# Nanobody mutations against a Chloroflexota helix-turn-helix protein

How does a nanobody grip a surface where hydrophobic side chains lie among charged ones? Burying the former is favorable, but covering a charge costs hydration unless a polar partner replaces the water. The helix-turn-helix domain-containing protein from a Chloroflexota bacterium posed this problem, with a largely helical site rich in glutamate.

Target: MQRTARTDPPRMVTVGEASQILHVHPNTLRKWSDQGLIPSYRIGQRRDRRFAVEDLLAFLERGGNGMED

Starting nanobody: QVQLQESGGGLVQAGDSLRLSCAASGRTDDIVAMGWFRQAPGKEREFVAGILWDNGRTHYADFVKGRFTISRDNVKNTVYLQMNSLKPEDTAVYYCAALWIPELRRPGSAKLYWGQGTQVTVSS

Predicted starting complex, target first:
């Protein structure tokens, strides 16, 4: 609710959606987020984990998409 | 549904330039980002460049080193990759990708669409 008209909030995706974008298993993405390799956000009373699209692109800049499981 | 059509690949010599294009059609209003990946035979697909559709901000893989520039044409729903100072190690199939996130969301409703790929071959 405190979002301002001067700056739109970044588009957010779920762990499942972000894992598809990065081509990794959701558990791998959760581990990376827990390790601080990619920012994530907790929203709402249920503390759902979300990722900003720009943060996913920044992660890809550093070669994250090339990782194997 | 979103369809992506790449063009502009080919065979060139080291030091040459190529411009790749990718036109998006279909339900394009919900595209939030577009970009390019590449894959050489026997290697993992890797990110090349991306652009956020709303604000035009760009992101580049470290290996690009300012040699490639991503840009867009909002009217044509087209993204471009200008590739300069090409090296033999740039040889790969280049894939256009579009990240589609609909406003009316259900679990798993976001999708990543891929083009068929265009071959870029850089000879020494």

All structures were modeled, and every binding outcome is a prediction drawn from them, not a measurement. Numbering is sequential along each chain. Each design was made from, and compared with, the current lead, initially the starting nanobody.

## T58I + I101Y

T58I + I101Y made predicted binding much weaker. In the lead, CDR2 Thr58 had no stable target contact, while CDR3 Ile101 rested on target Val13. The variant could not be placed reliably. Tyrosine may have been too bulky, but the mutations were not separated.

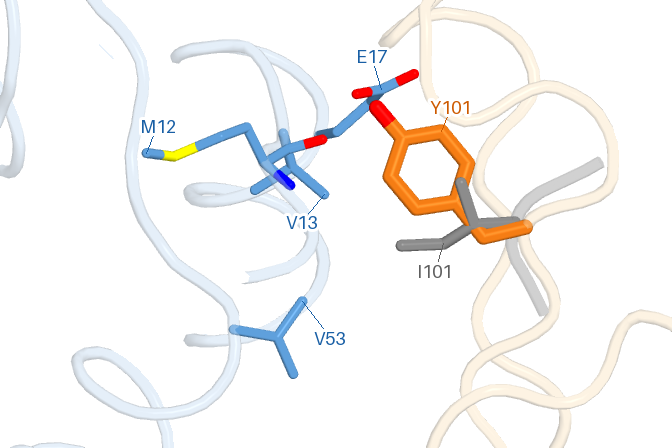
I101Y overlaid on the lead's pose near target Met12, Val13, Glu17 and Val53, with the old side chain gray, the new one orange and target residues blue. Here and below, any dashes link polar atoms that lie close in one sampled model; the text counts only contacts that most of the models share.

## G108T

Predicted affinity after G108T was reduced. CDR3 Gly108 had grazed target Glu17, and the variant's placement was uncertain. The loop may have needed glycine's flexibility or small size.

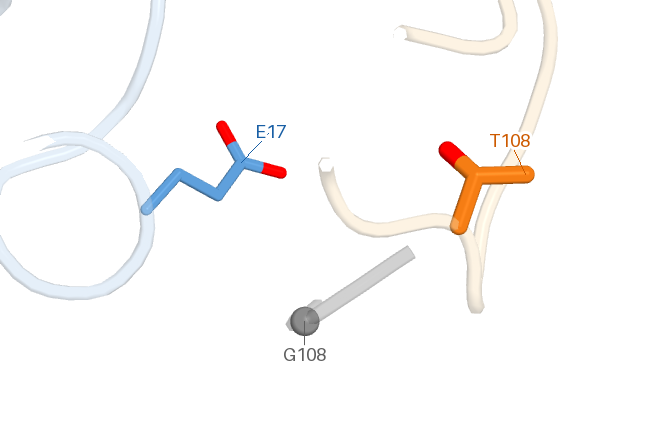
G108T overlaid on the lead's pose beside target Glu17.

## A33Y + A110K

A33Y + A110K was predicted to disfavor complex formation. CDR1 Ala33 had brushed target Val53, and CDR3 Ala110 had lain against target Glu17, hydrogen-bonding through its backbone. No dependable pose emerged. Although lysine could complement glutamate, either larger side chain might have crowded the interface.

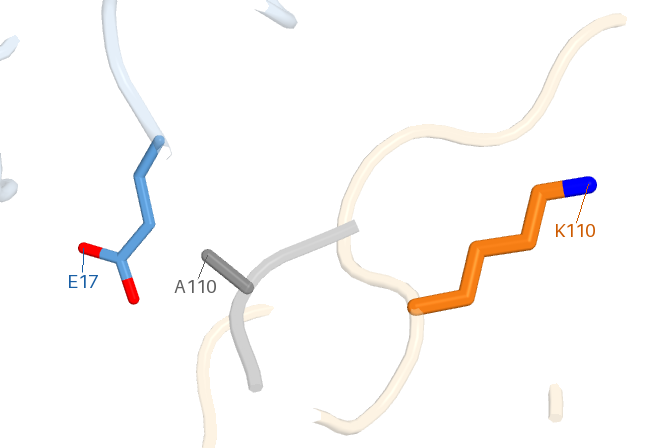
A110K overlaid on the lead's pose beside target Glu17.

## L99I + I101L

As a variant of the current lead, L99I + I101L was predicted to bind about equally well and was not kept. In CDR3, Ile99 retained leucine's contacts with target Ile21 and Val53, while Leu101 touched target Arg11 as well as Val13. Binder Arg45 reached target His23, but binder His59 lost target Glu54. Exchanging aliphatic isomers appeared tolerable.

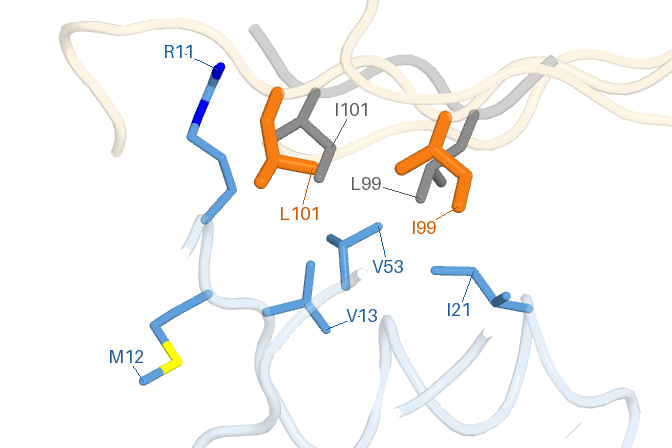
L99I + I101L with target Arg11, Met12, Val13, Ile21 and Val53.

## L99N

The expected effect of L99N on affinity was strongly detrimental. Binder Leu99 had covered target Ile21 and Val53, and the variant lacked a reliable pose. An amide probably lost hydration on this hydrophobic patch without finding a hydrogen-bond partner.

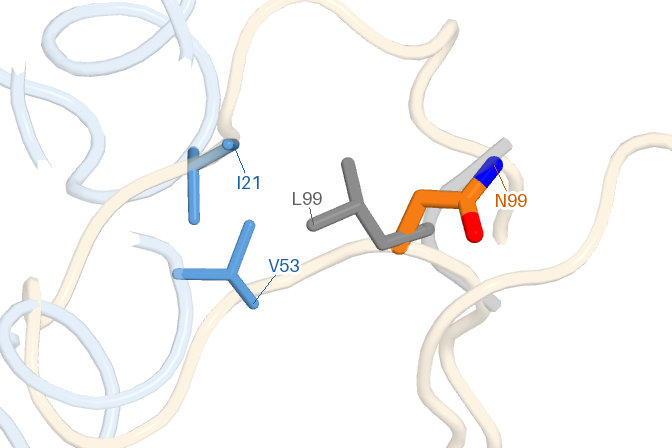
L99N overlaid on the lead's pose near target Ile21 and Val53.

## R57K

R57K made little difference to predicted binding, and the lead stood. Lysine preserved the salt bridge from CDR2 to target Glu54 and also lay against that residue, while binder His59 lost contact with it. Either cation apparently served.

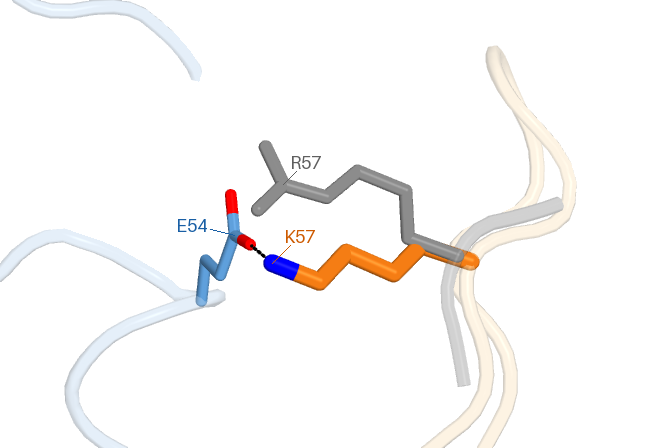
R57K beside target Glu54.

## H59M + A110Y

Predicted affinity after H59M + A110Y was greatly reduced, with no trustworthy pose. CDR2 His59 had hydrogen-bonded to target Glu54 and Glu61 while contacting Leu57 and Ala58. Methionine could not replace those bonds, and tyrosine at binder position 110 may have crowded target Glu17. Either could have been responsible.

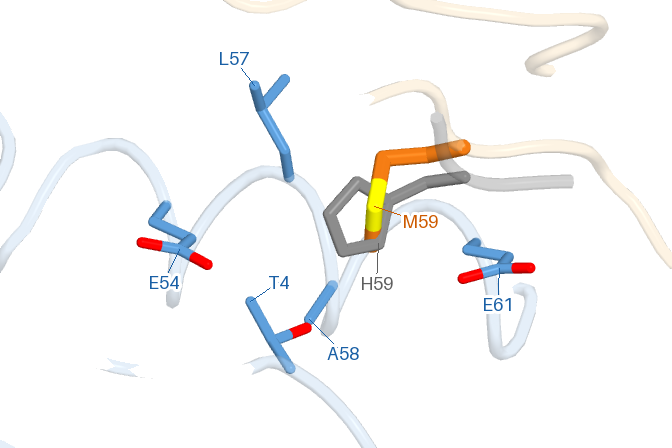
H59M with target Thr4, Glu54, Leu57, Ala58 and Glu61.

## I101F

I101F was expected to disfavor complex formation. Binder Ile101 had touched target Val13, whereas the phenylalanine variant could not be positioned with confidence. Since phenylalanine is also hydrophobic, size or shape seemed the likelier problem.

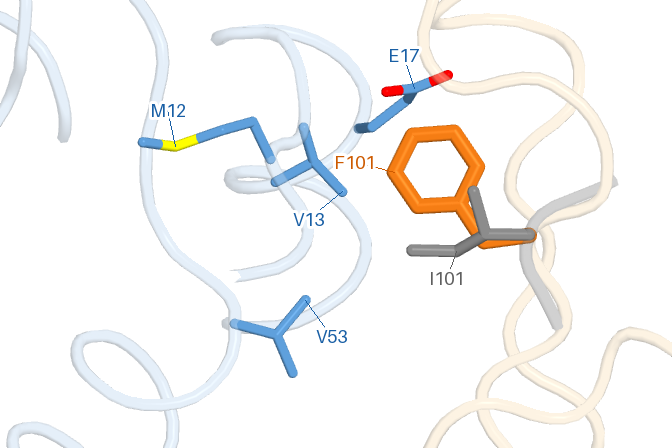
I101F overlaid on the lead's pose near target Met12, Val13, Glu17 and Val53.

## A110E + L112M

Relative to the current lead, A110E + L112M was a much weaker predicted binder, and its pose was unresolved. Binder Ala110 had adjoined target Glu17, so glutamate there risked repulsion as well as crowding. Methionine also replaced CDR3 Leu112, which had contacted target Ile21, leaving the cause ambiguous.

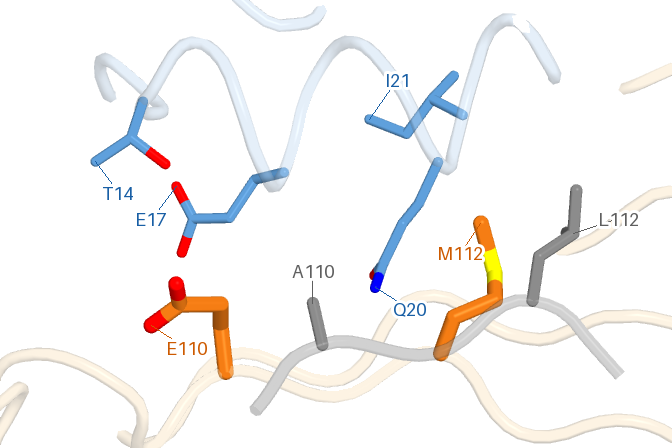
A110E + L112M with target Thr14, Glu17, Gln20 and Ile21.

## R57L + L112W

The computed effect of R57L + L112W on affinity was detrimental. Leucine could not keep binder Arg57's salt bridge to target Glu54, and tryptophan added bulk where binder Leu112 had met target Ile21. No reliable pose was available to distinguish these explanations.

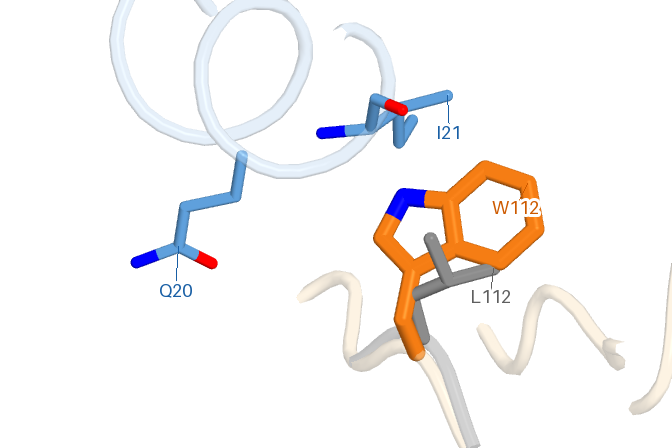
L112W overlaid on the lead's pose near target Gln20 and Ile21.

## R57N + I101V

R57N + I101V left predicted binding about the same and was not adopted. Binder Asn57 replaced the salt bridge to target Glu54 with a hydrogen bond, while the smaller Val101 only skimmed target Met12 and Val13. A neutral polar partner for Glu54 seemed sufficient.

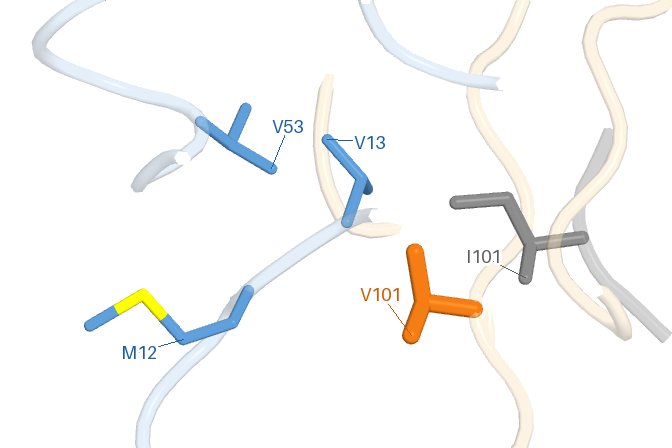
I101V with target Met12, Val13 and Val53.

## V32T + A33V

Predicted affinity after V32T + A33V was improved, and this became the current lead. In CDR1, Thr32 kept valine's contact with target Arg11 and added a hydrogen bond, plausibly because threonine offers a hydroxyl in a similar shape. Val33 settled against target Leu57, whereas alanine had only brushed Val53. Binder Phe47 also reached Leu57, while binder Ile101 lost target Val13. Either mutation, or both, could have supplied the gain.

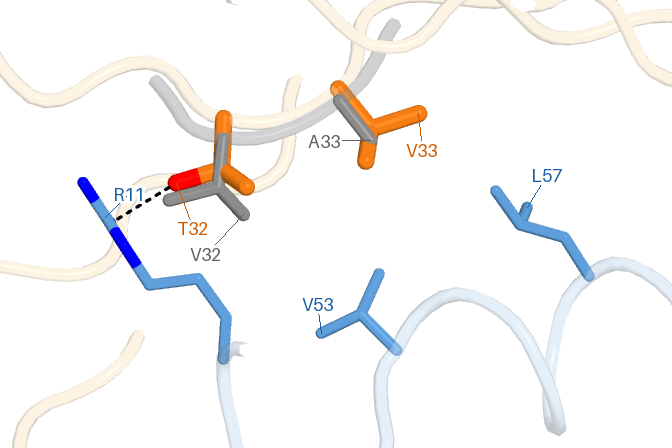
V32T + A33V with target Arg11, Val53 and Leu57.

## R105Y

R105Y was predicted to disfavor complex formation and was set aside. CDR3 Arg105 had formed a salt bridge with target Glu17 and a hydrogen bond to the Met12 backbone. Tyrosine instead lay against Glu17 and hydrogen-bonded to it and to the target Thr14 backbone. In this background, those interactions apparently did not repay the lost positive charge.

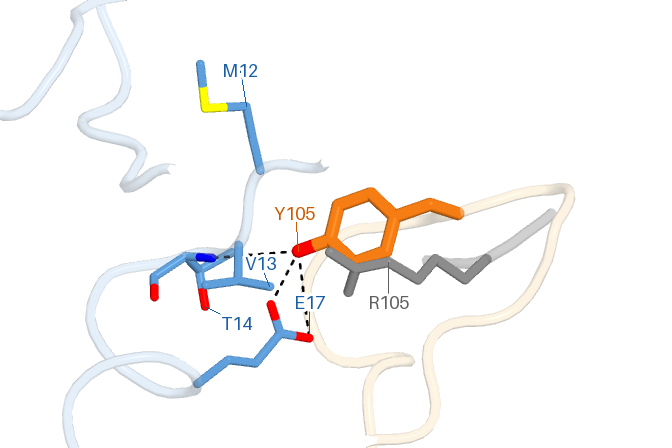
R105Y with target Met12, Val13, Thr14 and Glu17.

## H59N + I101Q

As a variant of the current lead, H59N + I101Q was a far weaker predicted binder, without a credible pose. Binder His59 had contacted target Leu57 and hydrogen-bonded to Glu61, while binder Ile101 had made a backbone hydrogen bond to target Arg11. Asparagine may have lacked histidine's reach, or glutamine may have suited its surroundings poorly.

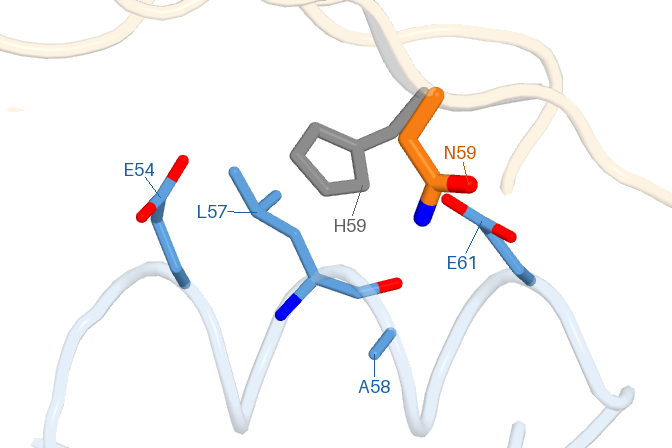
H59N overlaid on the lead's pose near target Glu54, Leu57, Ala58 and Glu61.

## L99E + E103N

The expected effect of L99E + E103N on affinity was severely detrimental, and the pose was uncertain. CDR3 Glu103 had no lasting target contact, but binder Leu99 had covered target Ile21 and Val53. Burying a carboxylate there was the likelier cost, consistent with L99N, though not isolated here.

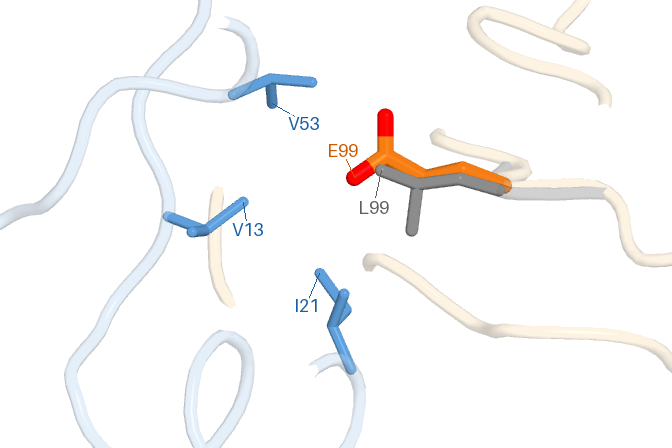
L99E overlaid on the lead's pose near target Val13, Ile21 and Val53.

## E103R + R105Y

E103R + R105Y made predicted binding stronger and became the current lead. Binder Tyr105 again traded arginine's interactions for hydrogen bonds to target Glu17 and the Thr14 backbone. Binder Phe47 gained contact with target Glu61, and binder Arg57 with target Glu54. Since R105Y alone had fared worse, E103R made the difference in this pairing, yet neither residue at position 103 held a steady contact. Restoring positive charge near an acidic surface was one possible explanation.

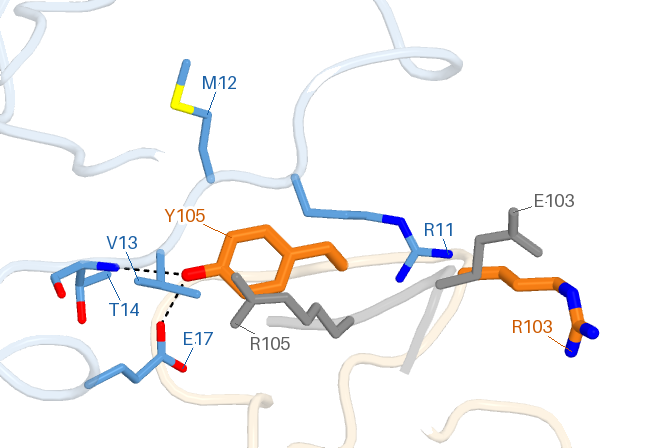
E103R + R105Y with target Arg11, Met12, Val13, Thr14 and Glu17.

## W100L

Predicted affinity after W100L was improved, and it became the current lead. Neither tryptophan nor leucine at this CDR3 position touched the target consistently, so contacts did not explain the gain. The smaller side chain may have helped the loop settle.

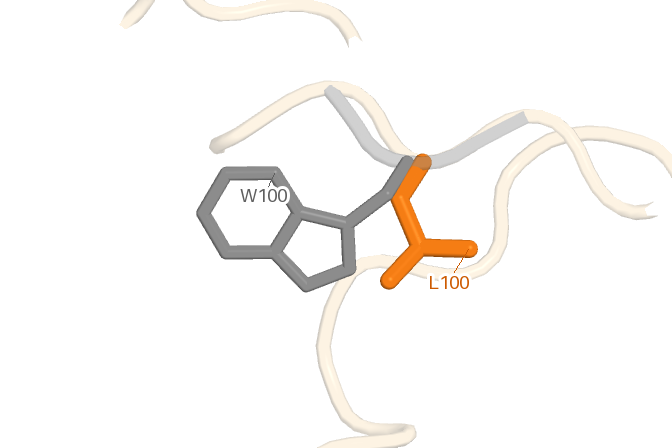
W100L, with no target residue close enough to be drawn.

## Y105W

Y105W was predicted to disfavor complex formation strongly. Binder Trp105 leaned on target Met12, losing tyrosine's interactions with Glu17 and the Thr14 backbone, while binder Arg103 came against target Arg11. The bulkier indole apparently could not reproduce the hydrogen bonding that arginine and tyrosine had each provided.

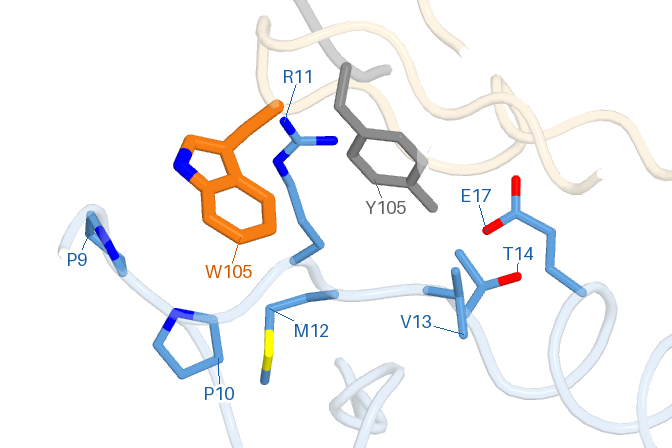
Y105W with target Pro9, Pro10, Arg11, Met12, Val13, Thr14 and Glu17.

## The resulting design

The best design carried V32T + A33V + W100L + E103R + R105Y. It was predicted to bind far better than the starting nanobody, with moderate confidence in the modeled interface.

Final nanobody: QVQLQESGGGLVQAGDSLRLSCAASGRTDDITVMGWFRQAPGKEREFVAGILWDNGRTHYADFVKGRFTISRDNVKNTVYLQMNSLKPEDTAVYYCAALLIPRLYRPGSAKLYWGQGTQVTVSS

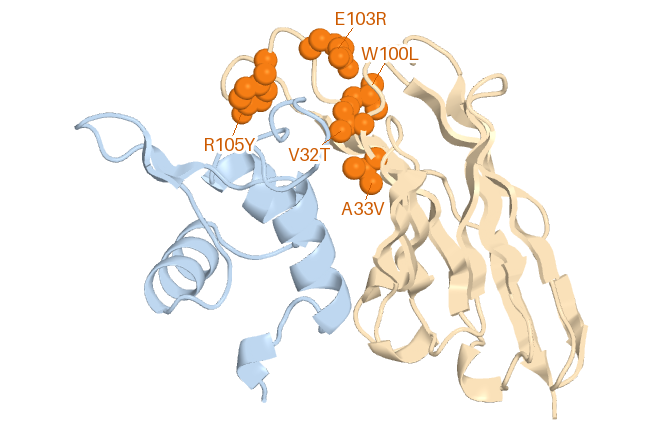
The final complex, with the target pale blue, the binder pale orange and the mutated side chains as orange spheres.

## What the predictions favor

On the target's hydrophobic residues, the predictions favor modest aliphatic side chains: binder Leu99 or Ile99 against Ile21 and Val53, and binder Val33 against Leu57, which binder Phe47 and Leu52 also covered. In CDR3, they favor a small or medium aliphatic residue at 101 and leucine over tryptophan at 100.

Around the target's charges, they favor polar partners. Binder Thr32 and Asp54 met target Arg11, binder His59 met Glu61, and arginine, lysine or asparagine at binder position 57 served Glu54. Target Glu17 was held by the backbone of binder Gly108, Ser109 and Ala110 and by Tyr105, which was favored only alongside Arg103, despite that arginine's proximity to target Arg11.

The predictions argue against polar residues at binder position 99, aromatics at 101, tryptophan at 105 and threonine at 108. Enlarging Ala110 or replacing His59 also looked unfavorable, although those changes were only tested alongside others.